# Editing a nanobody against a DUF4219 domain-containing protein

The target is a DUF4219 domain-containing protein from Pentapetalae.

Target sequence: MATGNTQTTIPKLFKDNYDHWCIQMRALLGAQDAMDMVEDGYEESTSKQTEATMTDTRRKIIQSDRKKDCKAKSILYQGPDEATFEIIAPLKTSKEVWETLHKTYRGVDKVEGIRL

Starting nanobody, numbered sequentially along the chain: QVQLQESGGGLVQAGGSLRLSCAAAGRTDSLYAVGWFRQAPGKEREFVGTMLWKSPRTYYADSVKGRFIISRDNAKNTVYLQMNSLKPEDTAVYYCAALDRDRDSPASVDYWGQGTQVTVSS

Every structure and outcome here is a computed prediction, untested by experiment.

## Candidate 1

How would you describe the impact of Y32L+S108D on binding?

Prediction: Negative, most likely. In the starting binder, Tyr32 in CDR1 packs against the target's Glu43, Arg58 and Ile61, while Ser108 in CDR3 makes a backbone hydrogen bond with target Thr57. The edited binder has no reliable pose, and either edit could be responsible.

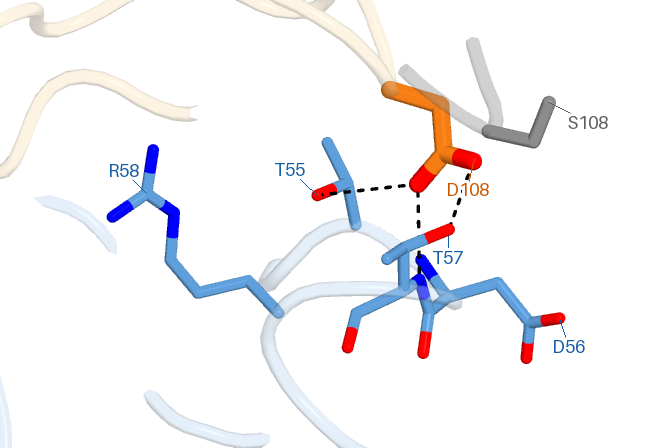
S108D beside target Thr55, Asp56, Thr57 and Arg58, with the old side chain gray, the new one orange and target residues blue. Each close-up shows one of several predicted models, with close polar atoms joined by dashes; some don't hold up in repeat predictions, and the text doesn't count them.

## Candidate 2

Plainly put, does Y32V+D110N help or harm binding?

Prediction: It harms binding greatly, and no convincing pose emerges. Valine is much shorter than the binder's Tyr32 and may not span the same surface. Asparagine removes the charge of CDR3's Asp110, which only grazes target Thr55. The two effects cannot be separated.

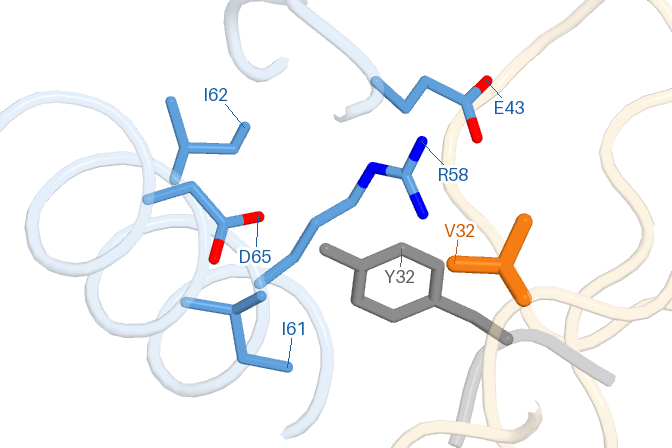
Y32V with target Glu43, Arg58, Ile61, Ile62 and Asp65.

## Candidate 3

Does Y32I+S108V undermine what the current lead does well?

Prediction: Yes, severely, leaving the binder's placement uncertain. Isoleucine lacks the ring and hydroxyl of the binder's Tyr32, and valine puts a nonpolar group at binder position 108, near target Thr57. Suspicion grows around Tyr32, though it has never been changed alone.

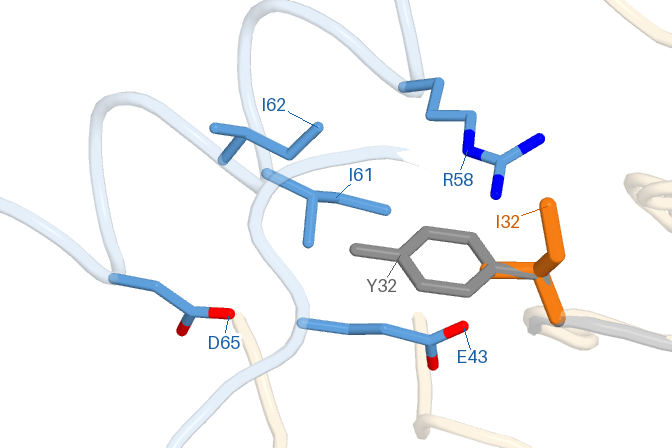
Y32I, overlaid on the earlier pose, with target Glu43, Arg58 and Ile61.

## Candidate 4

What impact does R57I have on binding?

Prediction: Strongly negative, with no dependable pose. The binder's Arg57, in CDR2, forms salt bridges with target Asp36 and Asp65, packs against Met37 and hydrogen-bonds to the Gly41 backbone. Isoleucine cannot pair with acids, a loss that probably outweighs any relief from repulsion by nearby target Lys68.

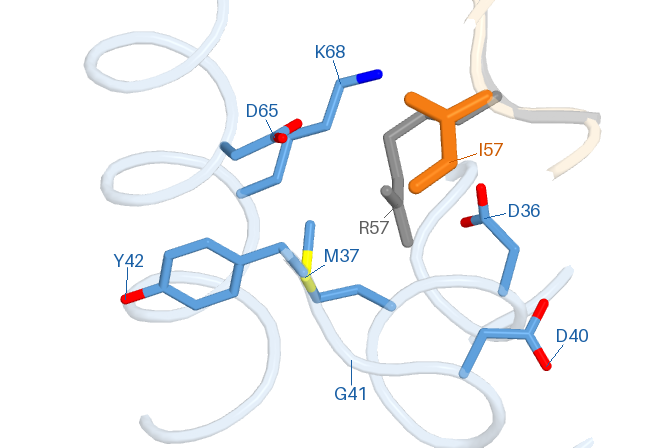
R57I, overlaid on the earlier pose, with target Asp36, Met37, Gly41, Asp65 and Lys68.

## Candidate 5

Does L52F+D104Q help or harm binding?

Prediction: It does substantial harm. The binder's Leu52 in CDR2 brushes target Ile61, and its Asp104 in CDR3 rests against target Gln49. The bulkier phenylalanine may crowd the interface, or the lost charge may matter, but without a trustworthy pose the cause stays open.

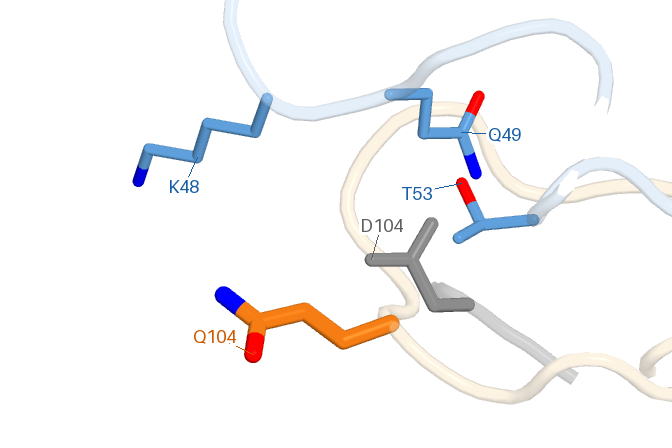
D104Q, overlaid on the earlier pose, with target Lys48, Gln49 and Thr53.

## Candidate 6

Does P56I+S108N undermine the current lead's hold on the target?

Prediction: No, it builds on it, and this candidate becomes the current lead. The binder's Asn108 hydrogen-bonds to target Thr57 and to the backbones of Asp56 and Thr57, extending serine's contact. Binder position 56, in CDR2, merely shifts from skimming target Asp40 to skimming Asp36, so asparagine looks the likelier contributor, though it is not isolated.

Contacts with target Arg58 also rearrange. It gains a salt bridge with binder Asp110 and a backbone hydrogen bond with Asp100, while losing its contacts with binder Tyr32 and Arg101. Binder Leu99 stops packing against target Thr57.

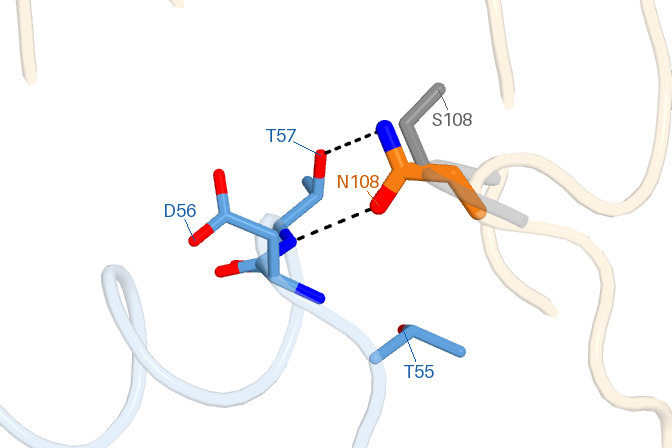
S108N with target Thr55, Asp56 and Thr57.

## Candidate 7

How would you describe the effect of R57L on binding?

Prediction: Very negative, most likely, and the binder finds no clear pose. Leucine could in principle pack against target Met37, but it cannot replace the salt bridges from binder Arg57 to target Asp36 and Asp65. As with isoleucine, nonpolar bulk seems a poor substitute for charge.

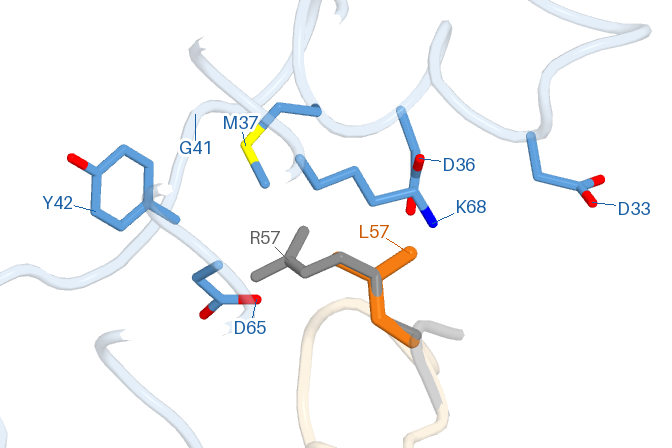
R57L, overlaid on the earlier pose, with target Asp36, Met37 and Asp65.

## Candidate 8

Put simply, is R57N+Y59H a help or a harm?

Prediction: A major harm. The binder's Asn57 only brushes the target residues around it, and the salt bridges disappear. Nearby in CDR2, His59 keeps tyrosine's packing against target Ile61, Ser64 and Asp65, and hydrogen-bonds to the last two. Binder Ile56 also settles against target Asp36. Given the single edits at position 57, losing arginine is the likelier cause.

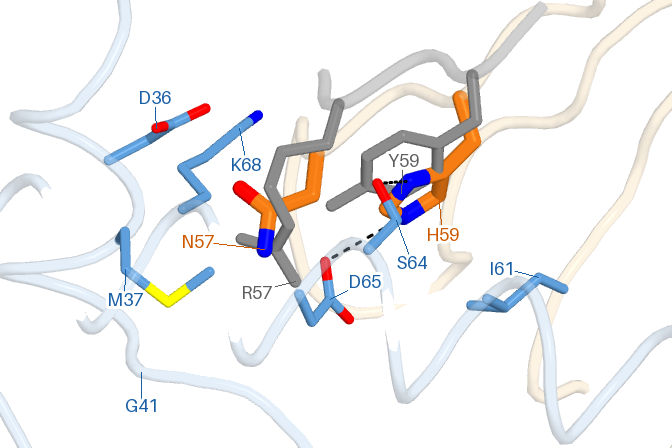
R57N+Y59H with target Asp36, Met37, Ile61, Ser64 and Asp65.

## Candidate 9

Does Y32F+L52Y weaken what the current lead already achieves?

Prediction: Yes, drastically, and no credible pose remains. In the current lead, Tyr32 packs against target Thr46 and Ile61, and Leu52 also lies against Ile61. Phenylalanine keeps the ring at position 32, so the missing hydroxyl or crowding from the larger Tyr52 could be responsible.

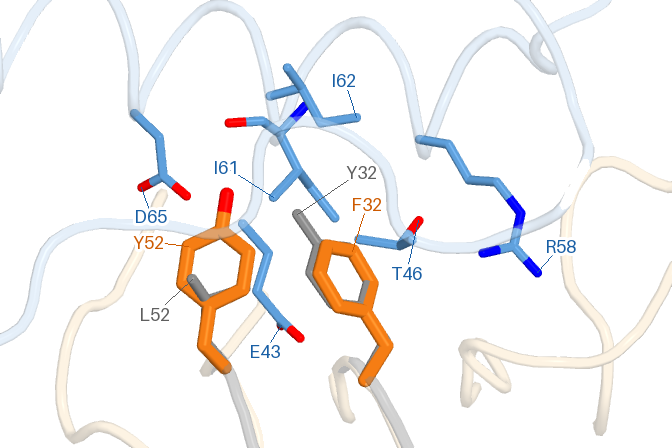
Y32F+L52Y, overlaid on the earlier pose, with target Glu43, Thr46 and Ile61.

## Candidate 10

What is the impact of Y59I on binding?

Prediction: Negligible, most likely, so the current lead stays. The binder's Ile59 still packs against target Ile61 and Ser64 but gives up tyrosine's packing and hydrogen bonds with Asp65. New packing may compensate, with binder framework residue Phe47 meeting target Lys60 and binder Leu99 meeting target Thr57. The tyrosine's hydrogen bonds appear dispensable here.

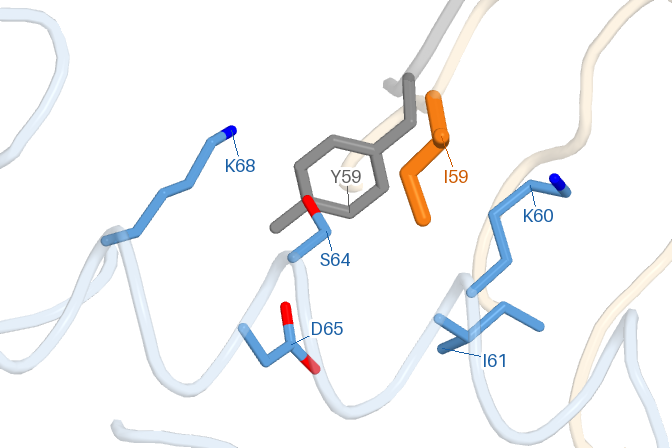
Y59I with target Lys60, Ile61, Ser64, Asp65 and Lys68.

## Candidate 11

Does Y32D+Y59F help binding or hurt it?

Prediction: It hurts badly, and the pose becomes unreliable. Aspartate puts a short, charged group where binder Tyr32 covers target Ile61, close to the acidic Glu43. Phe59 lacks the hydroxyl for bonding to target Asp65, but so does the tolerated isoleucine, which makes Asp32 the stronger suspect.

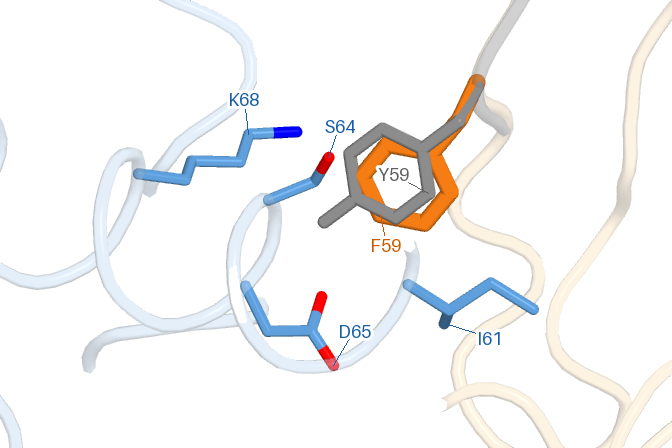
Y59F, overlaid on the earlier pose, with target Ile61, Ser64, Asp65 and Lys68.

## Candidate 12

Does L52M+Y59F undermine the current lead's fit to the target?

Prediction: Yes, to a large degree. The binder's Met52 retains leucine's contact with target Ile61, while Phe59 keeps Ile61 and Ser64 but loses Asp65. Binder Ile56 and Leu99 gain packing against target Asp36 and Thr57, respectively. The unedited Arg57, however, loses its salt bridge to target Asp36, which may explain the drop, though neither edit can be singled out.

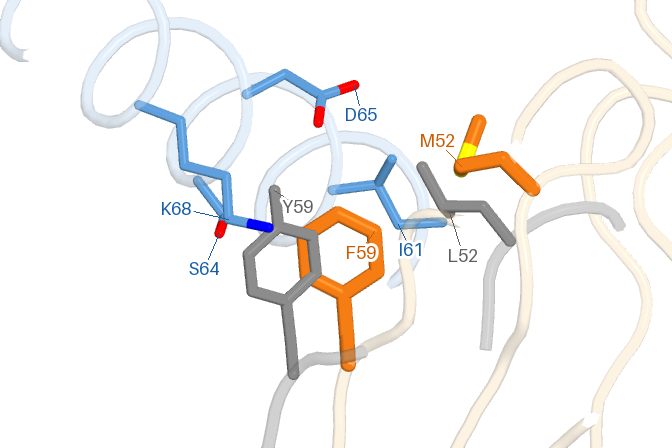
L52M+Y59F with target Ile61, Ser64, Asp65 and Lys68.

## Candidate 13

How would you describe the impact of K54R on binding?

Prediction: Positive, most likely, and this becomes the current lead. The binder's Lys54 in CDR2 has no stable target contact, whereas Arg54 forms a salt bridge with Glu43 in a target loop. Both are positive, so arginine's longer reach and broad guanidinium group probably make the difference. Binder Arg57 also gains packing against target Lys68.

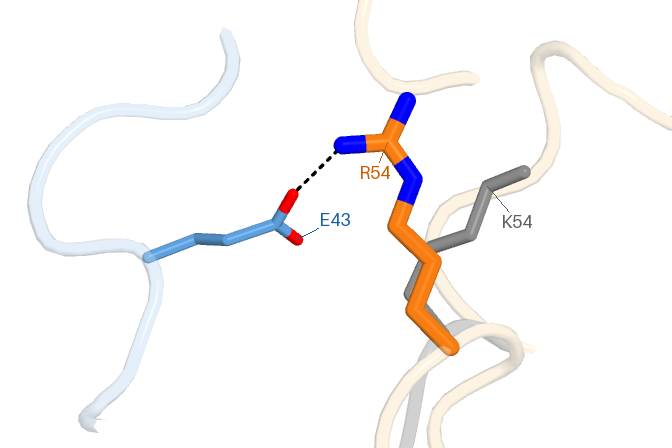
K54R with target Glu43.

## Candidate 14

In plain terms, does T50E help or harm binding?

Prediction: It harms binding sharply, with no well-defined pose. The binder's small Thr50 in CDR2 packs against Ile61 on a target helix. Glutamate is longer and charged, and pressing it against that nonpolar side chain probably costs both space and favorable contact with water.

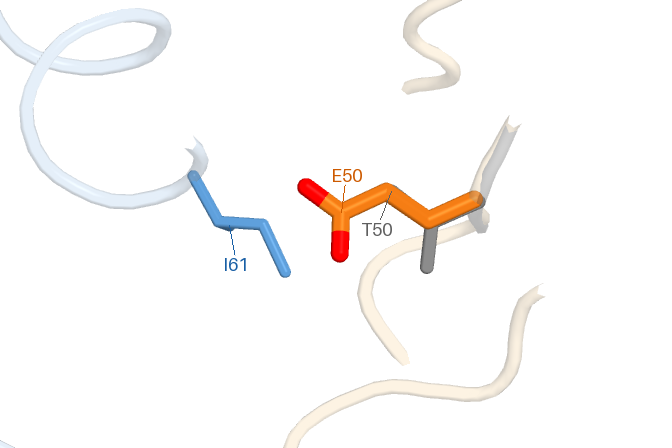
T50E, overlaid on the earlier pose, with target Ile61.

## Candidate 15

Does I56G+N108D undercut what the current lead does well?

Prediction: No, it improves on it, and both edits are carried forward. The binder's Asp108 keeps asparagine's hydrogen bonds to target Asp56 and Thr57 and adds packing against Thr57. A carboxylate may suit this spot because backbone NH groups are often exposed at the start of a helix. Binder position 56 makes no lasting contact before or after, though glycine could relax the loop, so the credit is unresolved.

Asp108 also appears in Candidate 1, which suggests that Y32L causes the decline there, although the surrounding sequence differs.

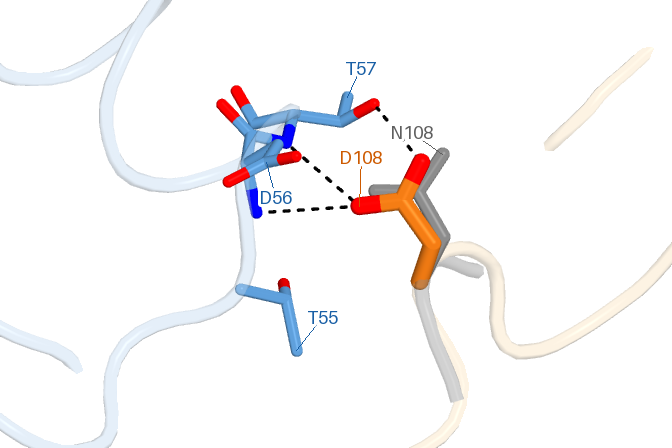
N108D with target Thr55, Asp56 and Thr57.

## Candidate 16

What effect does R54K+S55G have on binding?

Prediction: Negative, most likely. Returning binder position 54 to lysine removes the salt bridge with target Glu43, and Gly55 loses serine's faint contact with target Asp36. Binder Tyr59, Leu99 and Asp108 gain contacts with target Ile61, Thr57 and Thr55, respectively, apparently without making up the loss. This fits Candidate 13, though glycine may contribute.

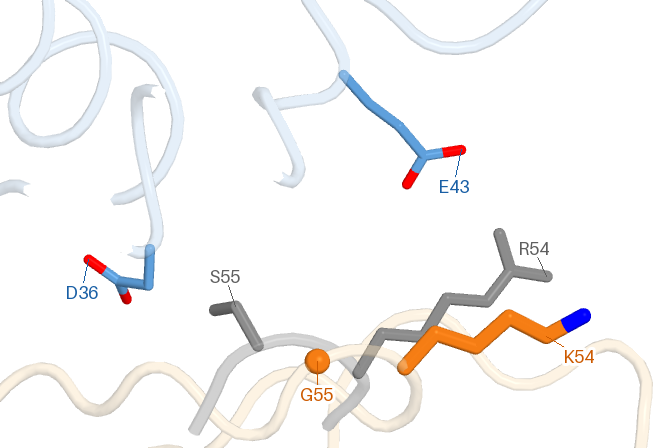
R54K+S55G with target Asp36 and Glu43.

## The resulting design

The best design overall is Candidate 15, which differs from the start by K54R+P56G+S108D. It is predicted to bind far better than the starting nanobody, with moderate confidence in the modelled interface.

Final sequence: QVQLQESGGGLVQAGGSLRLSCAAAGRTDSLYAVGWFRQAPGKEREFVGTMLWRSGRTYYADSVKGRFIISRDNAKNTVYLQMNSLKPEDTAVYYCAALDRDRDSPADVDYWGQGTQVTVSS

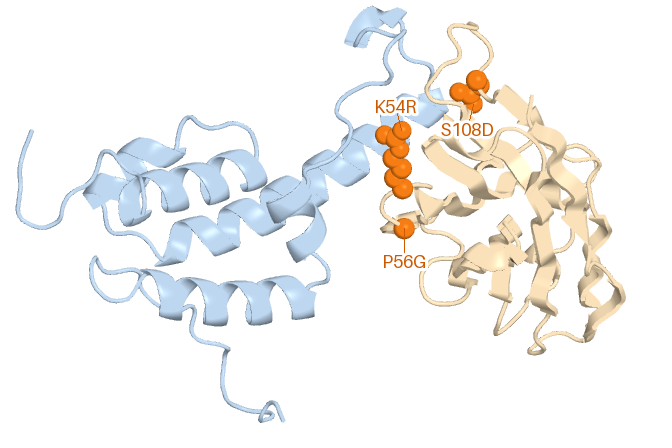
The whole final complex, with the target pale blue, the binder pale orange and side chains that differ from the start as orange spheres.

## What this target wants from a binder

The predictions favor arginines facing the target's acids. Binder Arg57 pairs with target Asp36 and Asp65, while binder Arg54 and Arg101 pair with target Glu43. Avoid neutral replacements at position 57, and prefer arginine to lysine at 54.

Around target Ile61, they favor keeping binder Tyr32, Thr50 and Leu52 for packing. Avoid glutamate at 50. Every candidate altering 32 or 52 is predicted to bind worse, although always with a second edit present. Binder position 59 accepts tyrosine or isoleucine about equally, while both candidates with phenylalanine there fare poorly.

Near target Asp56 and Thr57, the predictions favor a short hydrogen-bonding side chain at binder position 108, either asparagine or, as in the best design, aspartate. Binder Leu99, Asp100 and Asp110 engage target Arg58, and framework Phe37 and Phe47 pack against target Thr57 and Lys60. Binder position 56 needs no target contact and accommodates glycine.